Side-chain changes in a nanobody designed against a Streptomyces DUF4873 protein

The starting design was a 120-residue nanobody that lay across a short helix and neighboring strands of its target, a DUF4873 domain-containing protein from Streptomyces. Nothing was measured at the bench: all structures and effects on binding are computed predictions. Numbering runs sequentially along each chain, not by an antibody scheme.

Target sequence: MAKDYESEAHVVIDGEEFPVYARFTIYLGDGIKEWHGTLAADEPGLGFRLVSADHAQLRMPDGKEGAVLATRADSGGLISFTGTGPAPV

Starting nanobody: QVQLQESGGGLVQPGGSLRLSCAASGSLSRVHATGWYRQTPGNQRELVATILAEGSILYADSLKGRFTISRENAENTVYLQMNSLKPEDTAIYYCKYGLISRRGEYYGYWGQGTQVTVSS

In silico complex, binder last:
Amino acid sequence: MAKDYESEAHVVIDGEEFPVYARFTIYLGDGIKEWHGTLAADEPGLGFRLVSADHAQLRMPDGKEGAVLATRADSGGLISFTGTGPAPV
Amino acid sequence: QVQLQESGGGLVQPGGSLRLSCAASGSLSRVHATGWYRQTPGNQRELVATILAEGSILYADSLKGRFTISRENAENTVYLQMNSLKPEDTAIYYCKYGLISRRGEYYGYWGQGTQVTVSS
């Protein structure tokens, strides 16, 4: 069973915030809750910054945060990611 | 435990080439990313190049076109081919393996570094 989410959000790296549009799926019922998705960003090079840092958080409008790691980044501002730990919902 | 061994550094003239290698051994879980960072005195380590788990390769913009990262999966080794070297490339180069455990926890492992010196 999977649930889809999408929302405006922020990526947080070392206290610096970057607006993104997040789309992600949370997989339920597998024993281990996994989540992954994409971030659309206007900030040039956010994907490179995410890869360079290994401690980025995705912060939702209600303030909940989840740790994310980039799995793919291209020059078009679309970043694929996987969550490490609980989803921010 | 994961152990990383860098090699291939040294002294080279401007315009020269070096190939760095980083061999990983030990308990390798899911490899999320493998890459190279470099550091000069008084500065933070900066990302040079990385290969992500889905195959995406990223380079620092200032180094694109001169450096090529590659991976030999059978030997758990990542390489950095450095061409057209400039004095500003002088630094200690570190490899990094980022791993995700079976429980979904992220761990980053660093080599001890290899010195690259570009000088006439």

The nanobody's framework residues L47 and A60, with T50 and L58 of CDR2, covered the helix around target F48 and V51. Its L52, E54 and S56 in CDR2 met the strand bearing target T71 and R72, while H32 in CDR1 and I100 and Y106 in CDR3 gathered around target L69. Nanobody K96 formed a salt bridge with target D54. Each variant was compared with the parent, the best design at that point. Changes always refer to the nanobody, and target residues are marked as such.

The variant T50->A + L58->D + Y59->H was predicted to bind far worse, and its position on the target became uncertain. In the parent, T50 rested against target V51 and L58 against target F48, which Y59 only grazed. Shrinking one side chain and charging another probably spoiled the cover over this hydrophobic patch, although the changes were not separated.

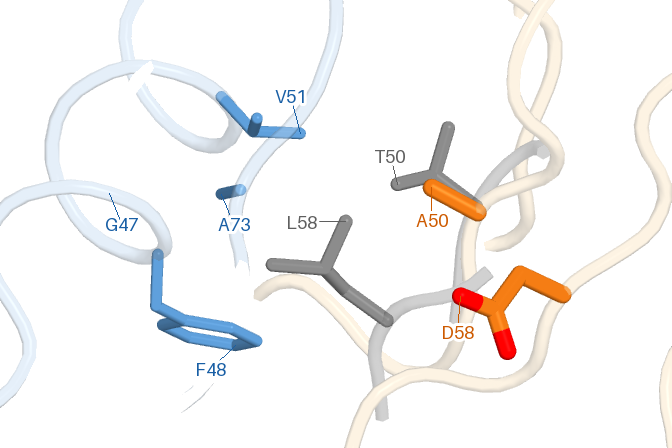
L58->D and T50->A laid onto the parent's pose near target F48 and V51, with old side chains gray, new ones orange and target residues blue. Dashes in these pictures mark polar contacts in a single prediction; the text goes by what most predictions agree on, which may be fewer bonds.

G104->L, in CDR3, was computed to be favorable. The glycine had only brushed target T84 and G85. Leucine lay against target I32 and E34, and its backbone made a hydrogen bond with that of target G85. A nonpolar side chain apparently gave the loop a foothold that glycine could not supply. This variant became the parent.

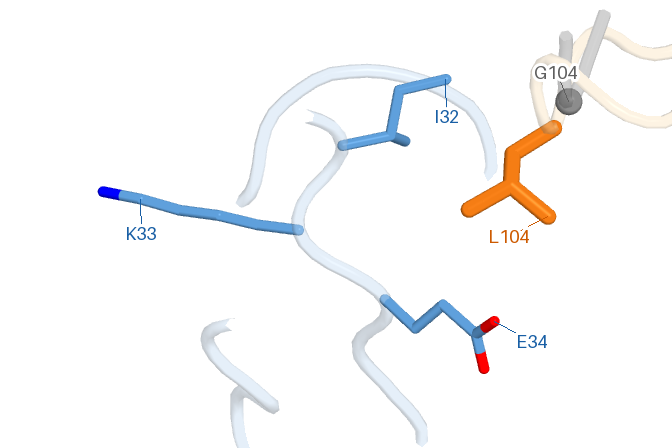
G104->L beside target I32, K33 and E34.

L104->W + Y106->K underperformed in silico and was dropped. Tryptophan made a hydrogen bond with target E34 but lost leucine's contacts with target I32 and G85. Lysine stayed against target L69 and bonded to the backbone of target A53 and D54. Farther off, H32 lost its hydrogen bond to target A70, and both H32 and E54 came away from target T71. The new polar contacts seemingly did not repay the lost fit.

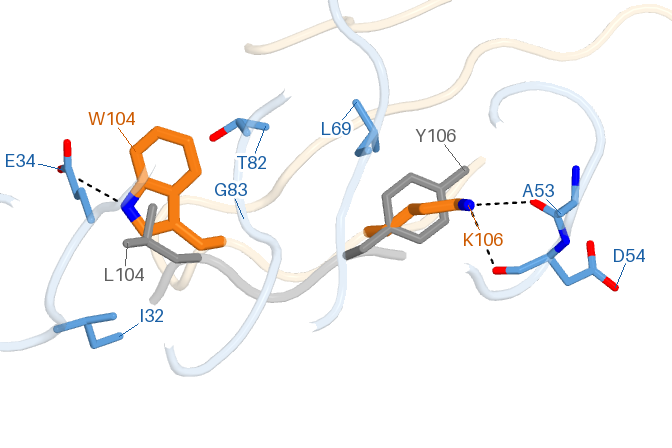
L104->W and Y106->K among target I32, E34, A53, D54 and L69.

S56->T + S101->N was predicted to be harmless but no help, so the parent stayed. S56 in CDR2 had formed a hydrogen bond with the backbone of target A73, whereas threonine only skimmed that stretch. Position 101 in CDR3 made no lasting contact in either form.

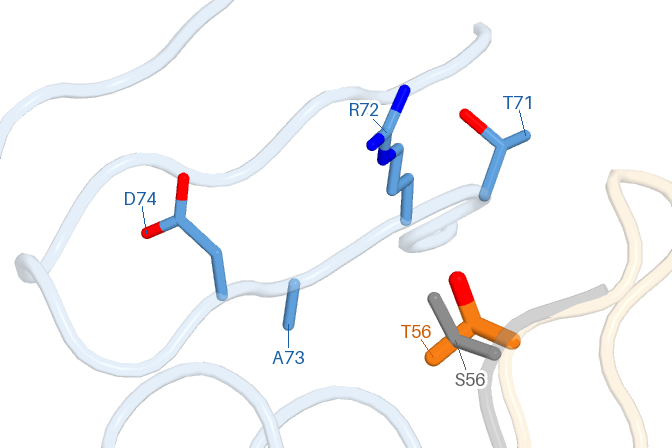
S56->T near target T71, R72 and A73.

H32->I + S56->T + S101->N was expected to hurt greatly, and it yielded no reliable pose. H32 had lain against target L69 and T71 and made a hydrogen bond to the backbone of target A70. Because the other two changes had been tolerated together, suspicion fell on the isoleucine.

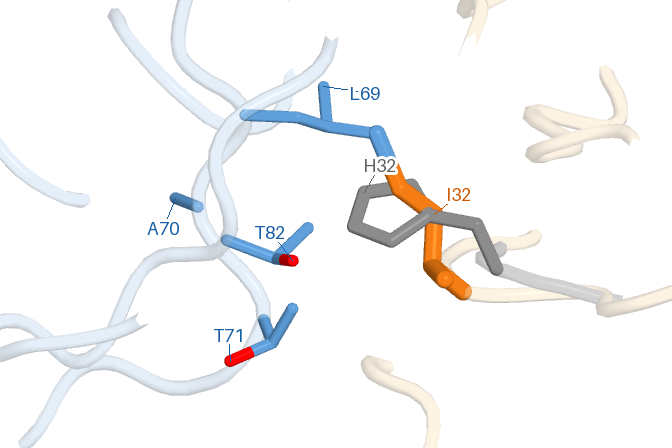
H32->I beside target L69, A70, T71 and T82.

H32->I alone was predicted to bind far worse, again without a dependable pose. This change was therefore enough to do the damage in this parent. An isoleucine side chain cannot make histidine's hydrogen bond, which may have mattered in these surroundings.

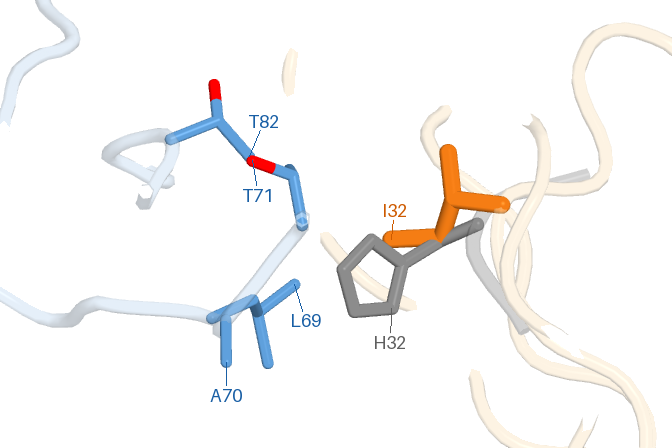
H32->I laid onto the parent's pose, with target L69, A70 and T71.

H32->Y + L104->G + Y106->F was computed to be strongly unfavorable and could not be placed with confidence. It put a larger ring beside target L69 and T71, removed the leucine that reached target I32, and took the hydroxyl from the ring lying on target D54 and L69. Any of these could have contributed.

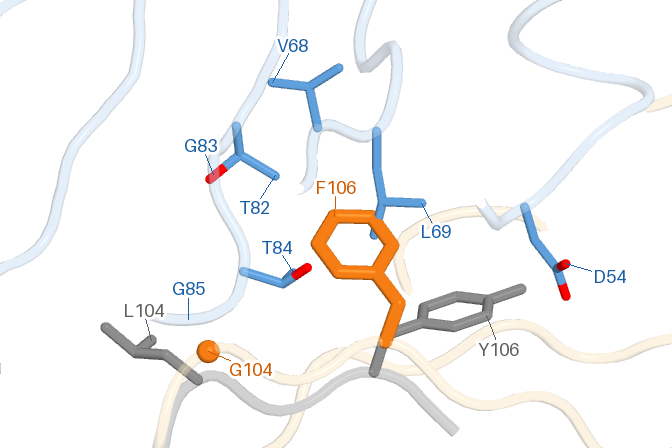
Y106->F and L104->G laid onto the parent's pose near target D54, L69, T84 and G85.

T50->E was predicted to be very harmful, leaving the binding mode unresolved. Threonine had fitted against target V51. Glutamate is longer and charged, and burying a carboxylate against a valine would probably cost it its water without offering a partner in return.

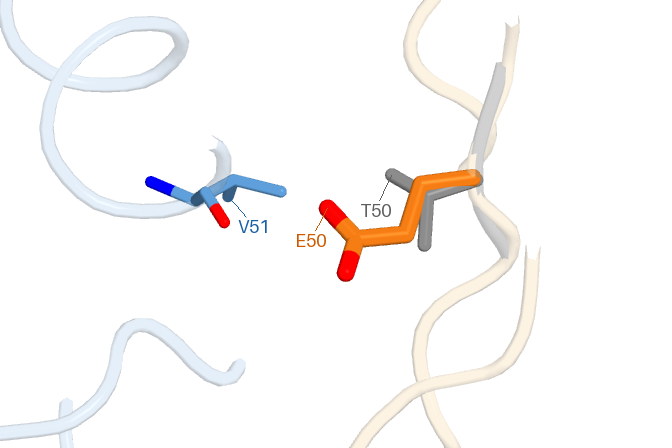
T50->E laid onto the parent's pose next to target V51.

H32->L + R103->G + L104->G fell far short of the parent in silico, though it kept a pose. Leucine at 32 touched target L69 and T82, but lacked histidine's contacts with target A70 and T71. The glycines gave up the contacts that R103 and L104 had made with target I32, and I100 left target L69. The backbone bond to target G85 survived, so lost side-chain packing is a plausible explanation.

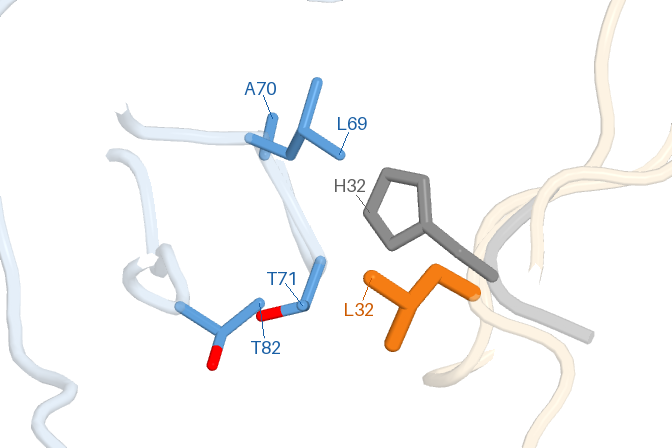
H32->L among target L69, A70, T71 and T82.

V31->I, in CDR1, was computed to be neutral and was not kept. Neither side chain had a stable contact with the target, so the extra carbon presumably had nothing to act on.

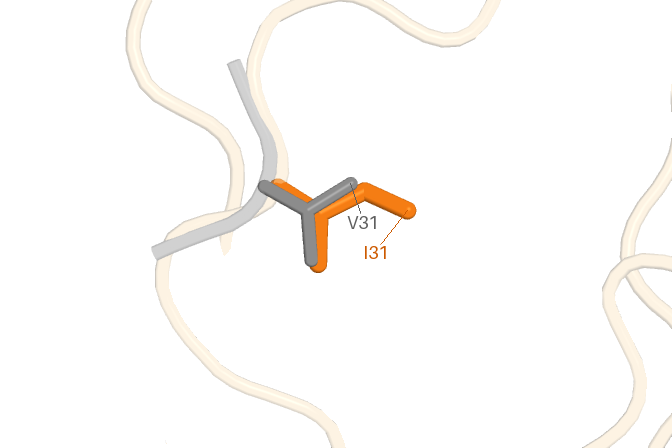
V31->I, with no target residue near enough to be drawn.

H32->I + S56->D + R103->G was predicted to bind about as well as the parent, which was retained. This time isoleucine settled against target L69 and T71. Aspartate kept the bond to the backbone of target A73 and lay against target R72, a suitable neighbor for an acid. Glycine at 103 barely reached target I32, while E54 gained a hydrogen bond to target T71 and contact with target R72. The cost of isoleucine at 32 evidently depended on its companions.

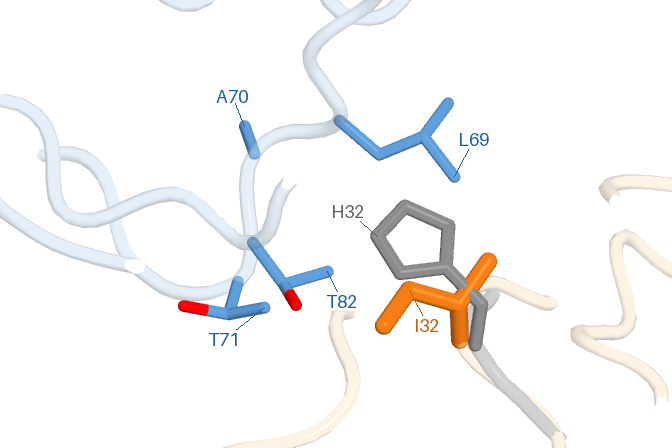
H32->I with target L69, A70, T71 and T82.

H32->I + I100->L + R103->G outperformed the parent in silico and replaced it. Isoleucine at 32 again lay on target L69 and T71, yet positions 100 and 103 kept only glancing contact with target L69 and I32, respectively. The gains appeared in CDR2, where A53 met target T71 and E54 bonded to target T71 and lay against target R72. Both variants that tolerated H32->I included R103->G, hinting that removing the arginine let the loops settle differently, but no variant isolated that effect.

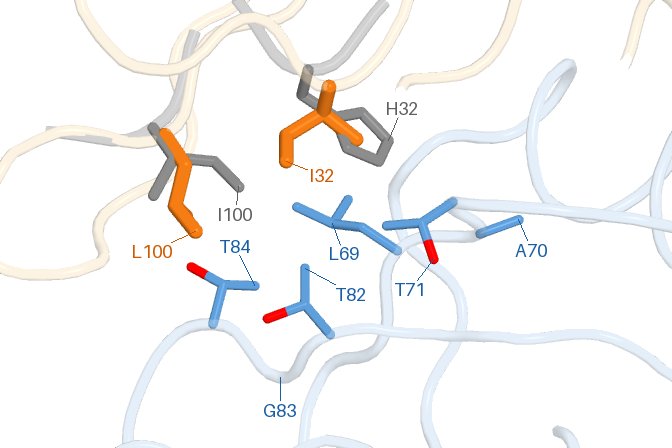
H32->I and I100->L near target L69, T71, T82 and T84.

Y106->V was expected to hurt severely, and no trustworthy pose emerged. In the new parent, this tyrosine spanned target D54, L69 and T84, with a hydrogen bond from its backbone to target T84. A short, branched valine probably could not cover the same ground.

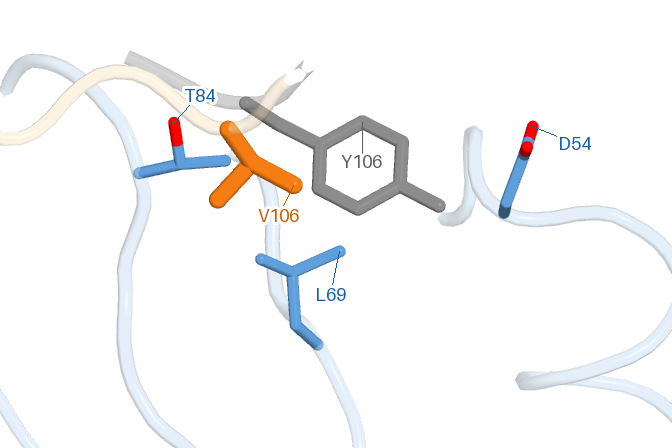
Y106->V laid onto the parent's pose beside target D54, L69 and T84.

T34->V + G108->T was predicted to be helpful, and both changes were carried forward. Position 34 in CDR1 had no persistent target contact before or after, and threonine at 108 in CDR3 added only a faint touch on target D54. The contacts do not explain the gain. Firmer loop structure is one possibility.

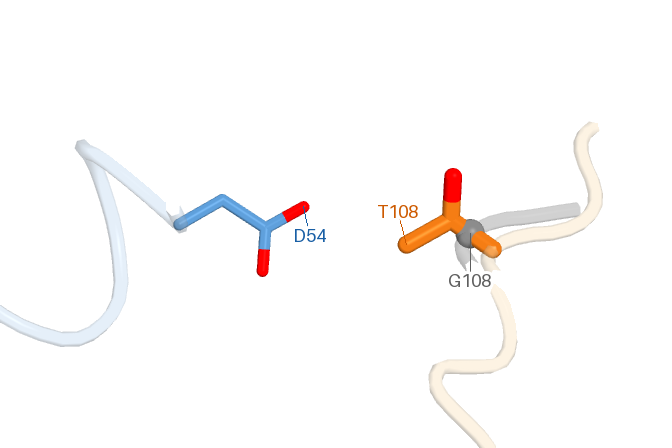
G108->T near target D54.

L52->Y + E54->D + L100->V was computed to be highly unfavorable, with no clear pose. L52 had nestled among target V51, A70, T71 and R72, where tyrosine may have been too bulky. E54 had made both backbone and side-chain hydrogen bonds with target T71, and aspartate has a shorter reach. L100 had been only marginally engaged, so the CDR2 changes were the likelier causes.

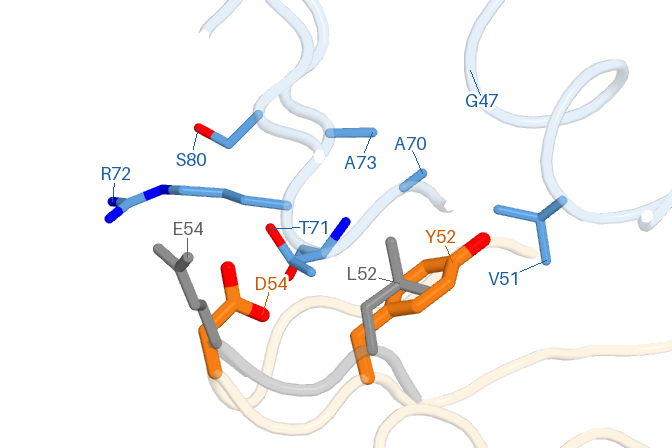
L52->Y and E54->D laid onto the parent's pose near target V51, A70, T71 and R72.

V31->I + S56->T performed about like the parent in silico and was set aside. Position 31 remained out of contact. Threonine, which retains a hydroxyl, reproduced serine's packing against target R72 and A73 and its bond to the latter's backbone, although L58 lost touch with target A73.

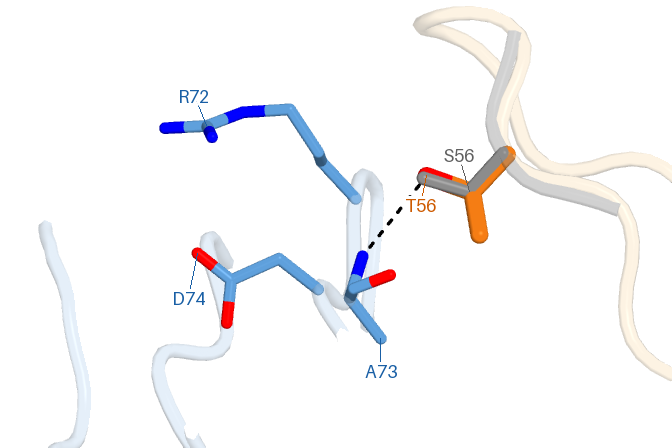
S56->T beside target R72, A73 and D74.

S56->T alone was predicted to make no real difference and was not adopted. The same contacts persisted, and L58 again left target A73. The added methyl group seemed to be accommodated without earning anything.

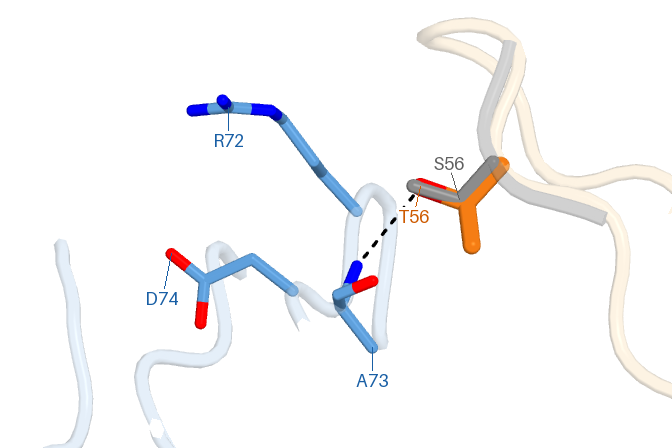
S56->T as a single change, with target R72, A73 and D74.

E54->D + L104->G + Y106->Q was predicted to bind much worse and found no convincing pose. It shortened the side chain bonded to target T71 and removed the leucine lying on target I32 and E34. It also replaced the tyrosine that covered target L69 and now bonded to target D54. With several anchors altered at once, no single change could be blamed.

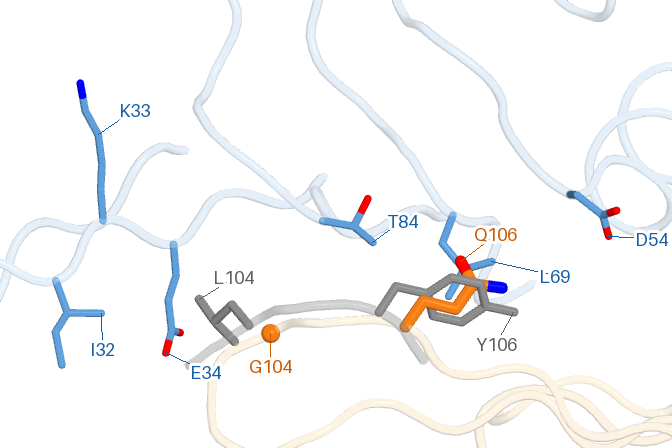
Y106->Q and L104->G laid onto the parent's pose among target I32, E34, D54, L69 and T84.

I32->F + T50->G + K96->Y was expected to hurt badly, and its placement was uncertain. Phenylalanine added bulk where isoleucine had met target L69 and T71, glycine removed the side chain against target V51, and tyrosine could not form lysine's salt bridge with target D54. Each was a plausible loss, but their shares are unknown.

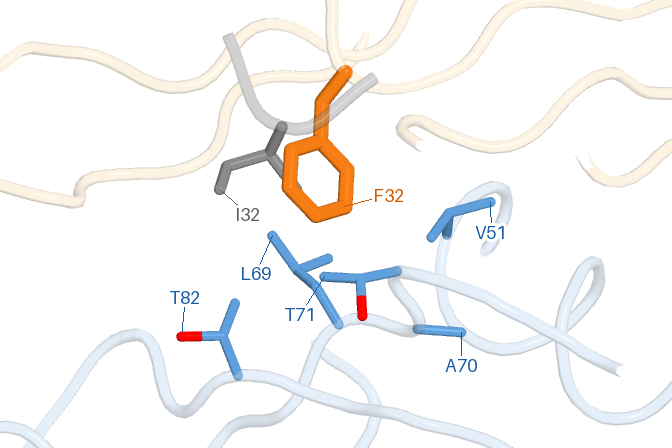
I32->F laid onto the parent's pose near target V51, L69 and T71.

The best design overall carried H32->I + T34->V + I100->L + R103->G + G104->L + G108->T. It was predicted to bind far better than the starting design, with a confidently modelled interface.

Final nanobody: QVQLQESGGGLVQPGGSLRLSCAASGSLSRVIAVGWYRQTPGNQRELVATILAEGSILYADSLKGRFTISRENAENTVYLQMNSLKPEDTAIYYCKYGLLSRGLEYYTYWGQGTQVTVSS

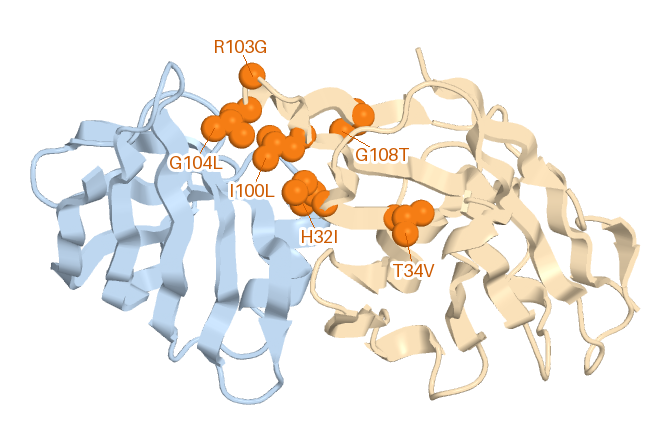
The whole final complex, with the target pale blue, the nanobody pale orange and side chains that differ from the start as orange spheres.

For this target, the predictions favor uncharged, mostly nonpolar cover over the helix at target F48 and V51, supplied by nanobody L47, T50, L52, L58 and A60. Along target T71 to A73, they favor the hydrogen bonding of nanobody E54 and a small polar residue at 56. Around target D54 and L69, the preferred design used K96 for the salt bridge and tyrosine at 106 for broad packing and hydrogen bonding. Leucine at 104, reaching target I32 and E34, was the one change computed to help by itself. Position 32 needed to fit against target L69 and T71, with histidine or, in designs that also had glycine at 103, isoleucine.

The clearest things to avoid, by prediction, are glutamate at 50, valine at 106 and isoleucine at 32 without accompanying changes. Aromatic bulk from tyrosine or phenylalanine at 32 or 52, tryptophan or a return to glycine at 104, aspartate at 54 or 58, and loss of K96 also appeared in poorer variants, though only in combination. Conservative changes at 31, 56 and 101 offered no predicted gain.